A nanobody interface on a Bacillales dienelactone hydrolase family protein

A tyrosine on a β-strand offers both its ring and its backbone to a binder of this dienelactone hydrolase family protein from Bacillales. Near it lie a loop proline and the nonpolar side chains of a helix, bordered by charged residues.

The target sequence is: MKKNLIHEIRNEYNRIYVLGYSVGATTAWLCSEEKCDGVIGYYGSRIRDYLEINPKCPVLLFFPQQEKSFNVDELIASLNKKSNVYTKKFAGNHGFADPYSINFCEESSTQSFESMMKFIKDIHG

The starting nanobody is: QLQLVESGGGLVQAGGSMRLSCAASGTFKLIAQGWHRQAPGKQRELVAKIFFTRPNYDDSVKGRFTISRDNTKNTVYLQMNSLKVEDTAVYYCAAAVTINVDWDYWGQGTQVTVSS

Here is the predicted structure of the unmutated complex.
């Protein structure tokens, strides 16, 4: 399964959302300086390499409790300094929202989906 | 704990202008701030909000009202122009710090009365 999926969501109000998972979340993060209405990223571990990005749209980033290659809490602290960024941490590991992953966590997947839907609703106004 | 203090309400003639202010005490990062209003006998309704840096308006006030934020004072403003008698209401400031709820905190309300 590809880990860098990018999704554009368009609704009846002509809003553009970019959704990405893993490497795709890092790509979505890079898109946040472009003309989109919102960015959602799941476990974008490589976002840590692009902290110079200053989003021009609201960005919702989901992280697992731990990652092997870096300190998640340090990344979250850096991201929370940015005005358009909201981060939320969930129980589980990288891939917690992928139903085909051994790391799938149904509770965290459901809660993150609910947060994503509320985020999109709040952007619509 | 976050407290919201509203000011700027009062009496104004139709066609006039008024600015409401809402100061938020504390150092919490706010993801949204907004204004609601409640006219006598009606339910409270959203007038305007800022979600992160994005403003949104109820259709009834578009082009007449402007919401803005002064991040250095943690204060949100509602500039109301071309006021109509039907804008008469108690105006409430609200703020959110979490994504899971619409509004975490509310102000006490300030009366705006528009006379013909």

All structures and binding effects described here are computed, not measured. Residues are numbered sequentially along each chain, without an antibody numbering scheme.

The tyrosine, Tyr86, initially meets all three binding loops of the nanobody, through Ile31 in CDR1, Phe52 in CDR2 and Ile99 in CDR3. CDR2 also reaches the target's Pro58 and the end of the helix at Asp122 and Ile123, while CDR3 extends to its Lys88 and Lys118. Each variant is compared with its parent, the best design up to that point, and substitutions are carried forward only when the variant ranks better.

N100D replaces a CDR3 asparagine that hydrogen-bonds to the target's Lys88 and Ser115. The variant ranks better and becomes the parent. Asp100 keeps the bond to Ser115 and forms a salt bridge with Lys88, so the gain probably comes from adding a complementary charge with almost no change of shape.

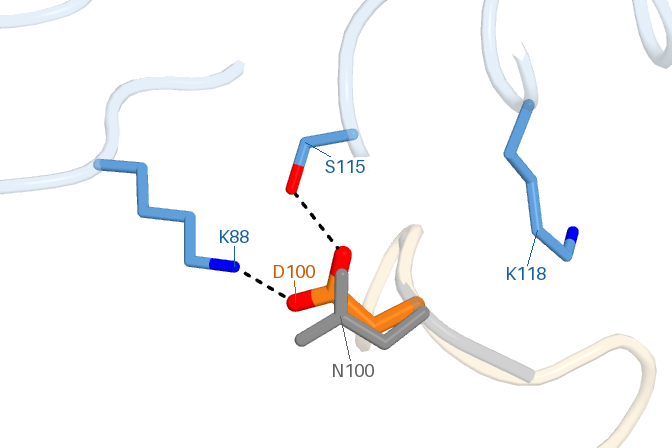
N100D beside target Lys88, Ser115 and Lys118, with the old side chain in gray, the new one in orange and target residues in blue. These views use one predicted model apiece and draw its polar contacts as dashes; the text follows the consensus of the predictions, so the two can differ.

F52I and D100Q together alter the ring lying against the target's Pro58 and Asn84 and the aspartate paired with its Lys88. The calculation strongly disfavors the pair and yields no reliable bound arrangement. Loss of the charge or a poor fit of the β-branched isoleucine could be responsible, but their effects cannot be separated.

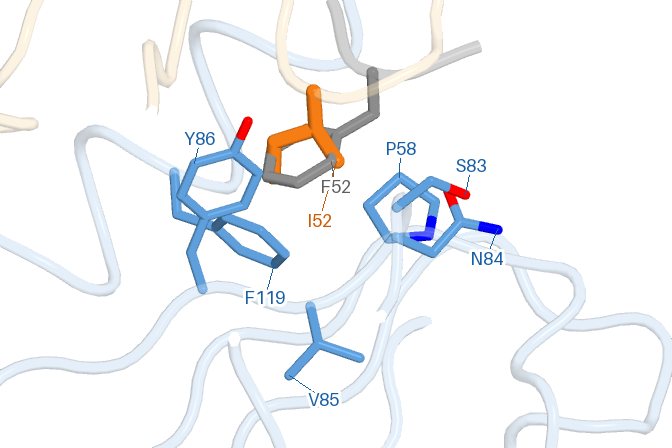
F52I with target Pro58, Asn84, Tyr86 and Phe119.

V101A trims a CDR3 residue that hydrogen-bonds through its backbone to target Lys118. The substitution is predicted to be harmless but no better, so the parent keeps valine. Alanine makes the same bond, which suggests that the main chain matters more here than the side chain.

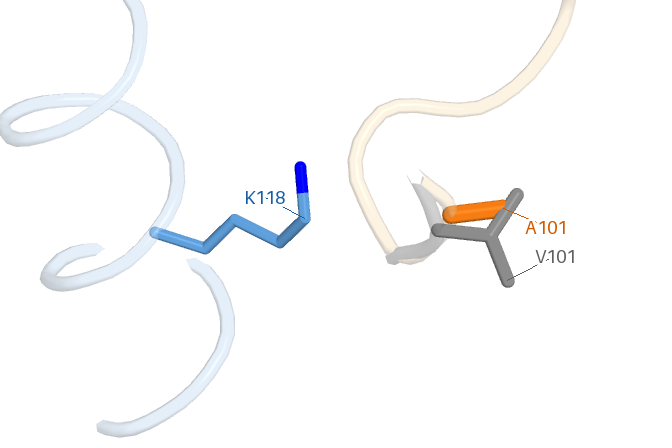
V101A next to target Lys118.

I99Y puts a phenol ring in place of the CDR3 isoleucine, which rests against target Tyr86 and bonds through its backbone to Lys118. This variant ranks far worse, and its position on the target is uncertain. The ring may be too large for the space that isoleucine occupies.

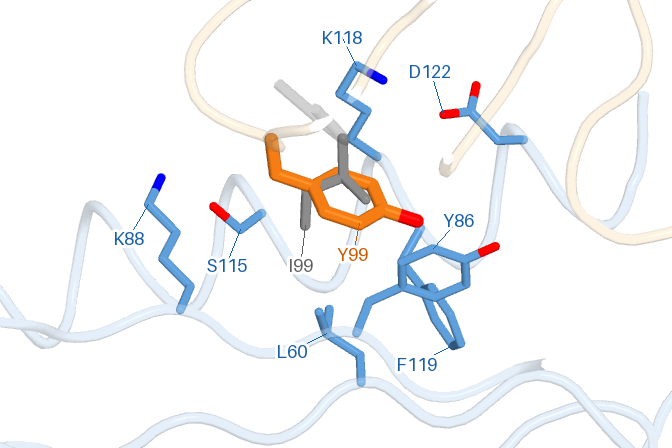
I99Y among target Leu60, Tyr86, Lys118 and Phe119.

F51L is combined with D102Y. In the parent, Phe51 of CDR2 covers target Phe119, Asp122 and Ile123, while Asp102 of CDR3 forms a salt bridge with target Lys118 close to the like charge of Asp122. The combination is predicted to be very harmful, and no dependable complex emerges. Removing the salt bridge is a plausible cause, although the leucine may contribute.

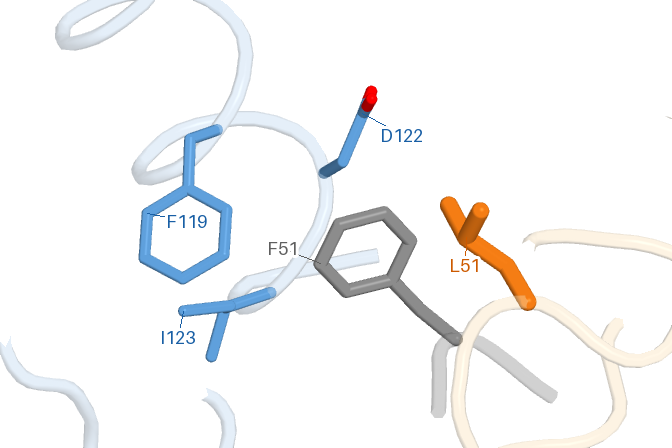
F51L against target Phe119, Asp122 and Ile123.

K49Y exchanges the CDR2 lysine that pairs with target Asp122 for an uncharged aromatic residue. It ranks worse. Tyr49 hydrogen-bonds to the target backbone at Asp122 and Gly125 and leans on Gly125, and binder Thr53 gains a bond to target Asn84. These additions apparently do not make up for the lost charge pair.

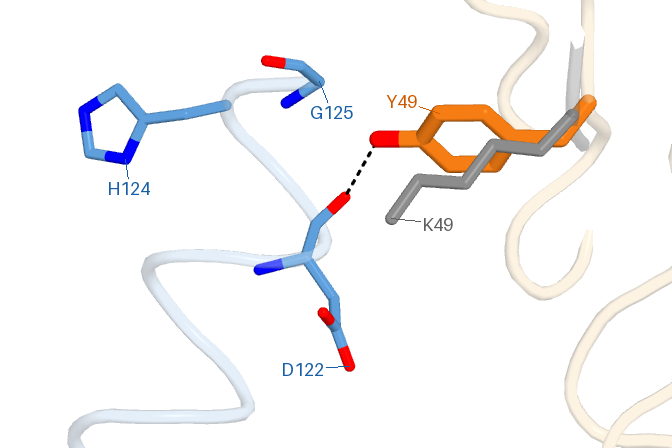
K49Y near target Asp122, His124 and Gly125.

I99W introduces the largest aromatic side chain where the binder's isoleucine meets target Tyr86. The variant is heavily disfavored by the calculation. It cannot be placed with confidence, and as with tyrosine, excess bulk between the target's strand and helix is a reasonable explanation.

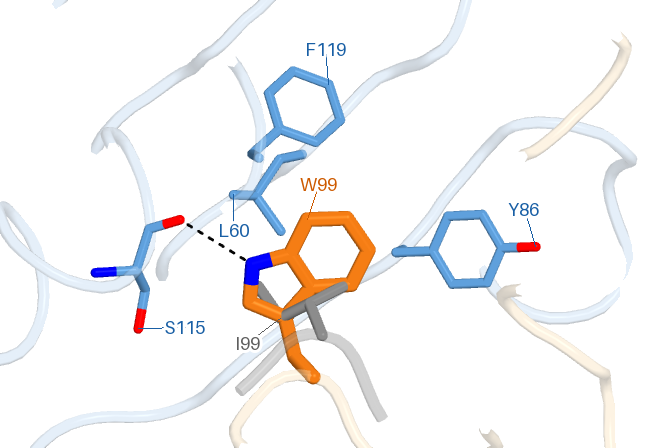
I99W with target Leu60, Tyr86, Ser115 and Phe119.

R54G removes a CDR2 side chain that forms a salt bridge with target Asp37 and lies along Pro58 and Ile123, near the like-charged Arg15. The result ranks far worse, with no well-defined binding mode. The arginine's charge pairing and packing seem to outweigh any repulsion, and glycine may also loosen the loop.

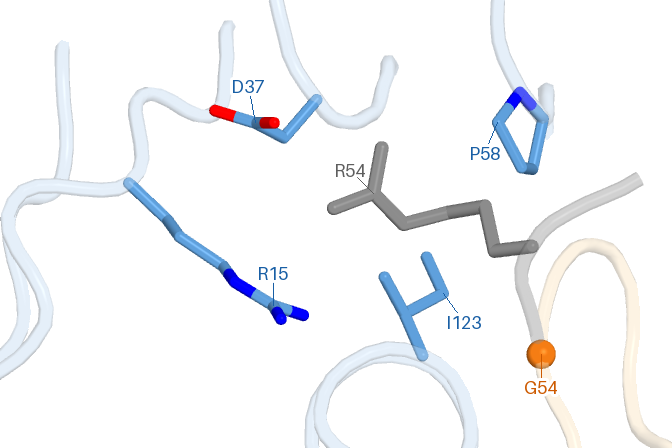
R54G amid target Arg15, Asp37, Pro58 and Ile123.

F52L and T98D change the CDR2 ring on target Pro58 and Asn84 and a CDR3 threonine that only grazes Tyr86. The calculation favors this variant, and both substitutions pass into the parent. Leu52 retains the ring's contacts, while Asp98 remains peripheral. Binder Thr53 gains packing on target Ser83 and a bond to Asn84, and Lys49 bonds to the Asp122 backbone, although Val101 loses its backbone bond to target Lys118. A smaller residue at 52 may let CDR2 settle closer, but this comparison alone cannot assign the credit.

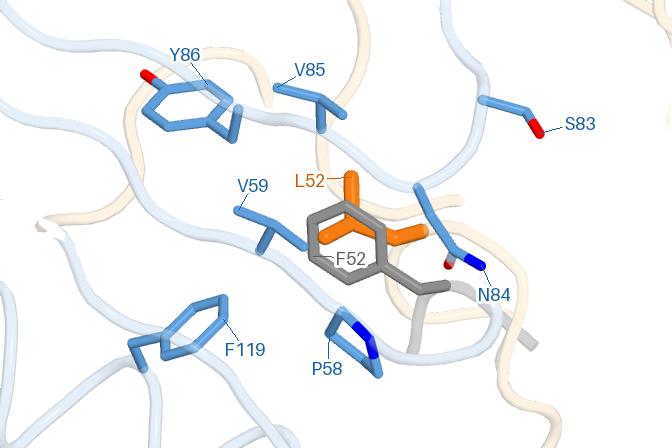
F52L beside target Pro58, Ser83, Asn84 and Tyr86.

L52Y places a ring, now with a hydroxyl, where the binder's leucine touches target Pro58 and Asn84. It is predicted to be harmful. Tyr52 keeps Pro58 but leaves Asn84 for Tyr86, Phe119, Asp122 and Ile123. Meanwhile, binder Phe51 loses Phe119 and Ile123, and Lys49 loses its bond to the Asp122 backbone. The ring appears to win its contacts at its neighbors' expense.

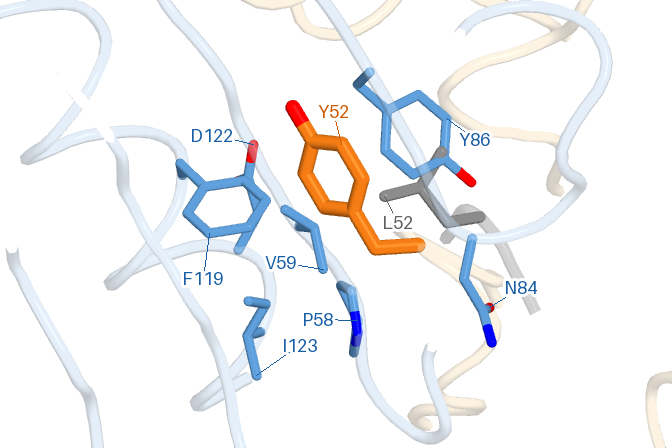
L52Y with target Pro58, Tyr86, Phe119, Asp122 and Ile123.

F51V shrinks the binder residue that covers target Phe119, Asp122 and Ile123. The variant ranks better and is the new parent. Val51 still touches Asp122 and Ile123, and binder Ile31 now reaches Phe119. The binder's Lys29 and Leu52 also gain packing on target Tyr86 and Val85, respectively. A compact side chain probably allows the surrounding residues to fit more closely.

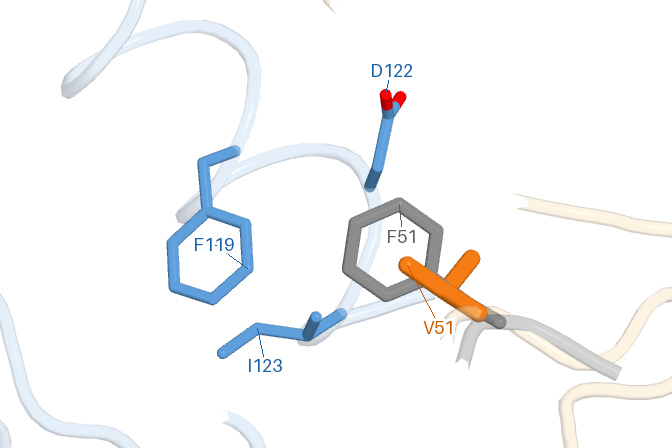
F51V against target Phe119, Asp122 and Ile123.

I99V and D102Q both fall in CDR3. In this parent, Ile99 packs against target Leu60, Tyr86 and Phe119 and makes backbone hydrogen bonds to Tyr86 and Lys118, while Asp102 pairs with Lys118. Together the substitutions rank far worse and leave the complex unresolved. Valine may underfill the nonpolar space and glutamine cannot form the salt bridge, so either could account for the loss.

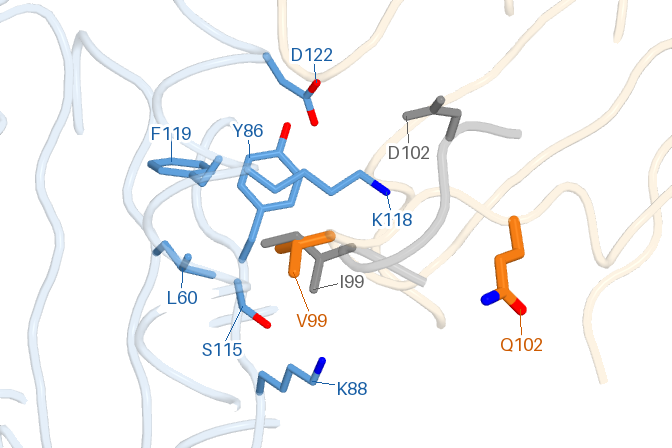
I99V and D102Q with target Leu60, Tyr86, Lys118, Phe119 and Asp122.

T53H replaces a CDR2 threonine that sits against target Ser83 and Asn84 and bonds to Asn84 through both side chain and backbone. The calculation strongly disfavors it. His53 makes only a hydrogen bond to the Ser83 backbone. Binder Leu52 picks up target Asp122 and Ile123, but Lys49 loses its salt bridge, and Ile31 and Val51 lose packing on the target helix. The larger residue seems to disturb the seating of the whole loop.

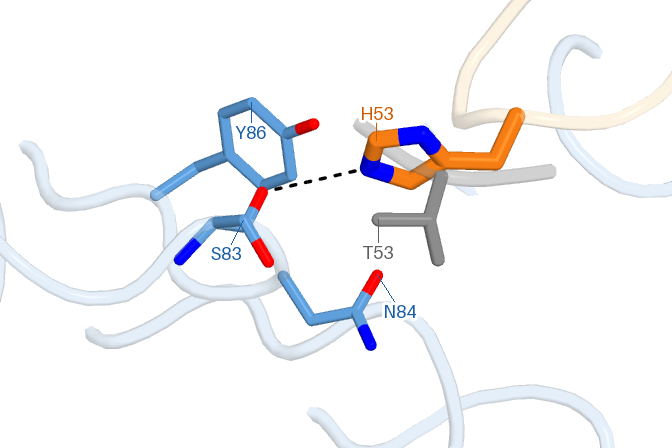
T53H near target Ser83, Asn84 and Tyr86.

D102L puts a nonpolar residue in place of the binder aspartate that pairs with target Lys118 and lies near Asp122. It is predicted to be very harmful, and no trustworthy model of the complex results. As a single substitution, it suggests that attraction to Lys118 is worth more than relief from the nearby negative charge.

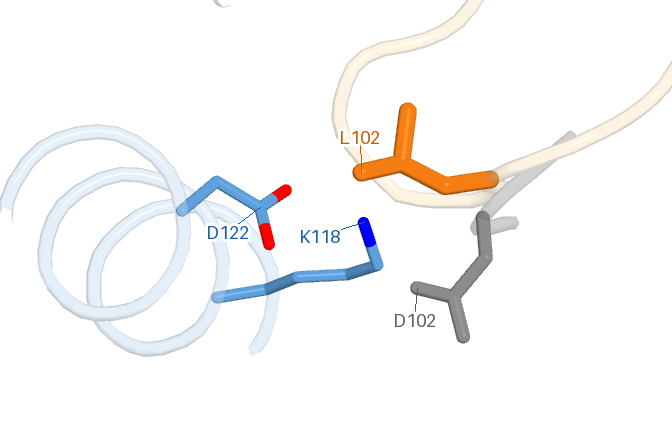
D102L laid onto the parent's pose, with target Lys118 and Asp122.

I99R brings a long, charged side chain to the binder position that contacts target Leu60, Tyr86 and Phe119. The variant ranks far worse and has no reliable placement. Burying a charge among these residues is likely to be costly, particularly with target lysines close by.

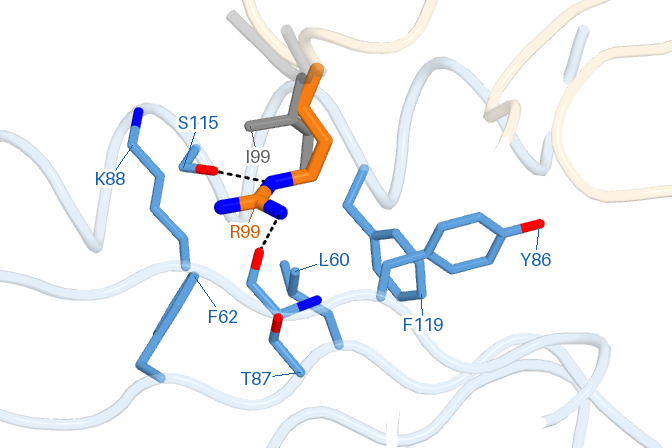
I99R among target Leu60, Tyr86, Lys88 and Phe119.

D98G and D102E remove a binder side chain that just brushes target Tyr86 and lengthen the one paired with Lys118. This pair is strongly disfavored by the calculation, and its contacts cannot be assigned. Glycine may make CDR3 too flexible, or glutamate may misplace the charge, but neither is tested alone.

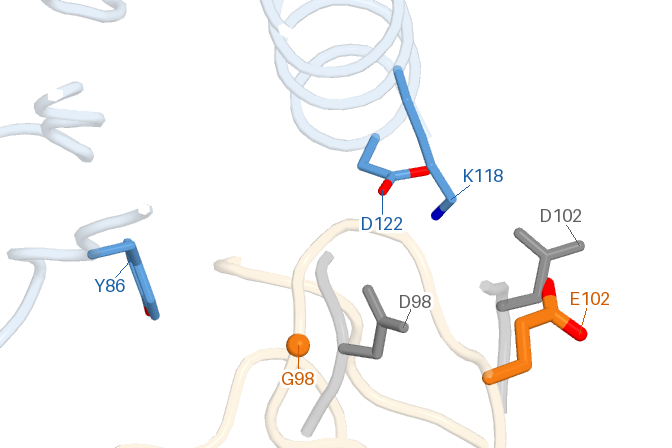
D98G and D102E with target Tyr86, Lys118 and Asp122.

L52F restores the starting residue where the binder's leucine now touches target Pro58, Asn84, Val85, Tyr86 and Phe119. It ranks far worse. Like tyrosine, Phe52 leaves Asn84 and reaches Asp122 and Ile123. Binder Lys49 loses its salt bridge, Val51 loses target Ile123, and Ile31 loses target Phe119. This comparison isolates the advantage of leucine in the present parent and supports the inference that a ring here crowds its neighbors.

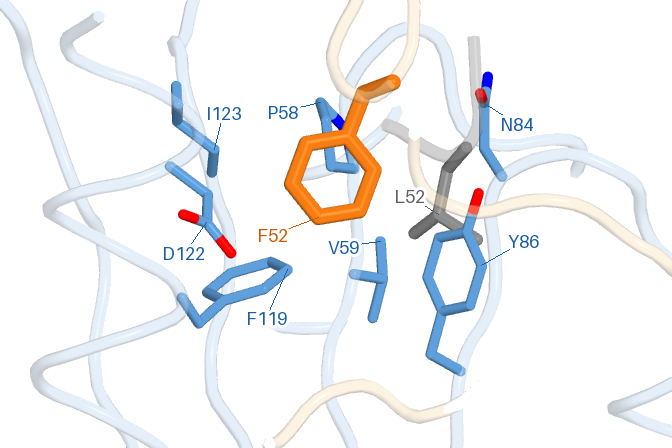
L52F beside target Pro58, Asn84, Tyr86, Phe119, Asp122 and Ile123.

N56F and D100N alter a CDR2 asparagine that bonds to the backbone of target Asp122 and touches Gly125, together with the CDR3 aspartate that engages Lys88 and Ser115. The variant is predicted to be very harmful, and its bound geometry is uncertain. Asparagine has already ranked below aspartate at position 100, so that reversal probably contributes, while the separate cost of Phe56 is unknown.

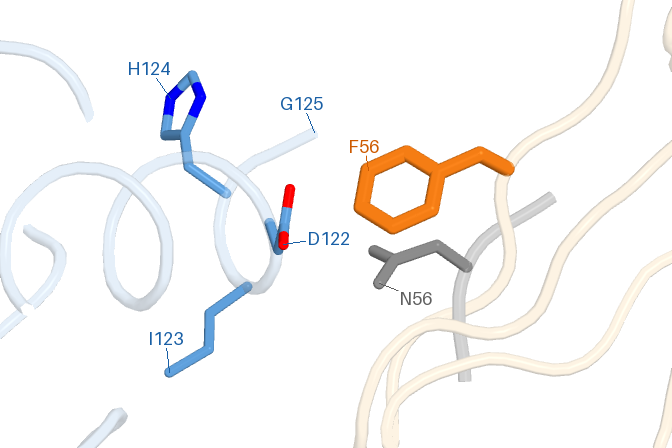
N56F near target Asp122, Ile123, His124 and Gly125.

The best design overall carries F51V, F52L, T98D and N100D. It ranks far better than the starting nanobody, and its interface is predicted with confidence.

Its sequence is: QLQLVESGGGLVQAGGSMRLSCAASGTFKLIAQGWHRQAPGKQRELVAKIVLTRPNYDDSVKGRFTISRDNTKNTVYLQMNSLKVEDTAVYYCAAAVDIDVDWDYWGQGTQVTVSS

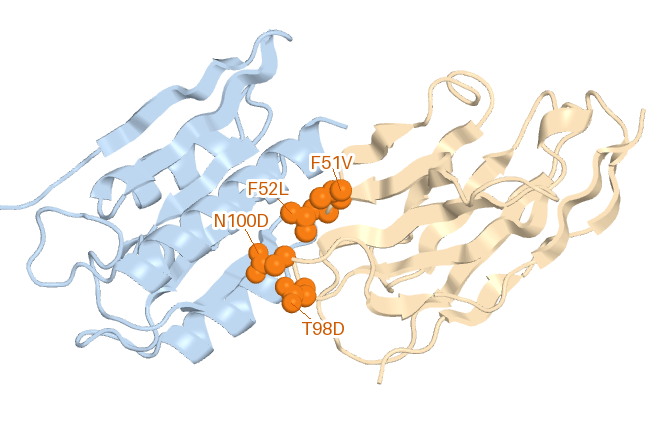
The final complex, with the target in pale blue, the binder in pale orange and the side chains that differ from the start as orange spheres.

Against this target, the predictions favor aliphatic side chains of moderate size over the surface formed by Pro58, Leu60, Tyr86, Phe119 and Ile123. The binder supplies these as Val51, Leu52 and Ile99, supported by Ile31. Around them, the predictions favor complementary charges: binder Lys49 and Arg54 opposite target Asp122 and Asp37, and binder Asp100 and Asp102 opposite target Lys88 and Lys118. A small hydrogen-bonding residue, Thr53, suits the target loop at Ser83 and Asn84. Binder Lys29 and Asn56 bond to the target backbone in the model, though their individual value is untested, as is that of Asp98. Position 101 accepts either valine or alanine.

The changes to avoid, by these predictions, are aromatic rings at binder positions 51, 52 and 99, histidine at 53, arginine at 99 and the removal of any of the salt bridges. A larger side chain can touch more of this target and still rank worse, so the favored residue is generally one that fills its own space while leaving its neighbors' contacts intact.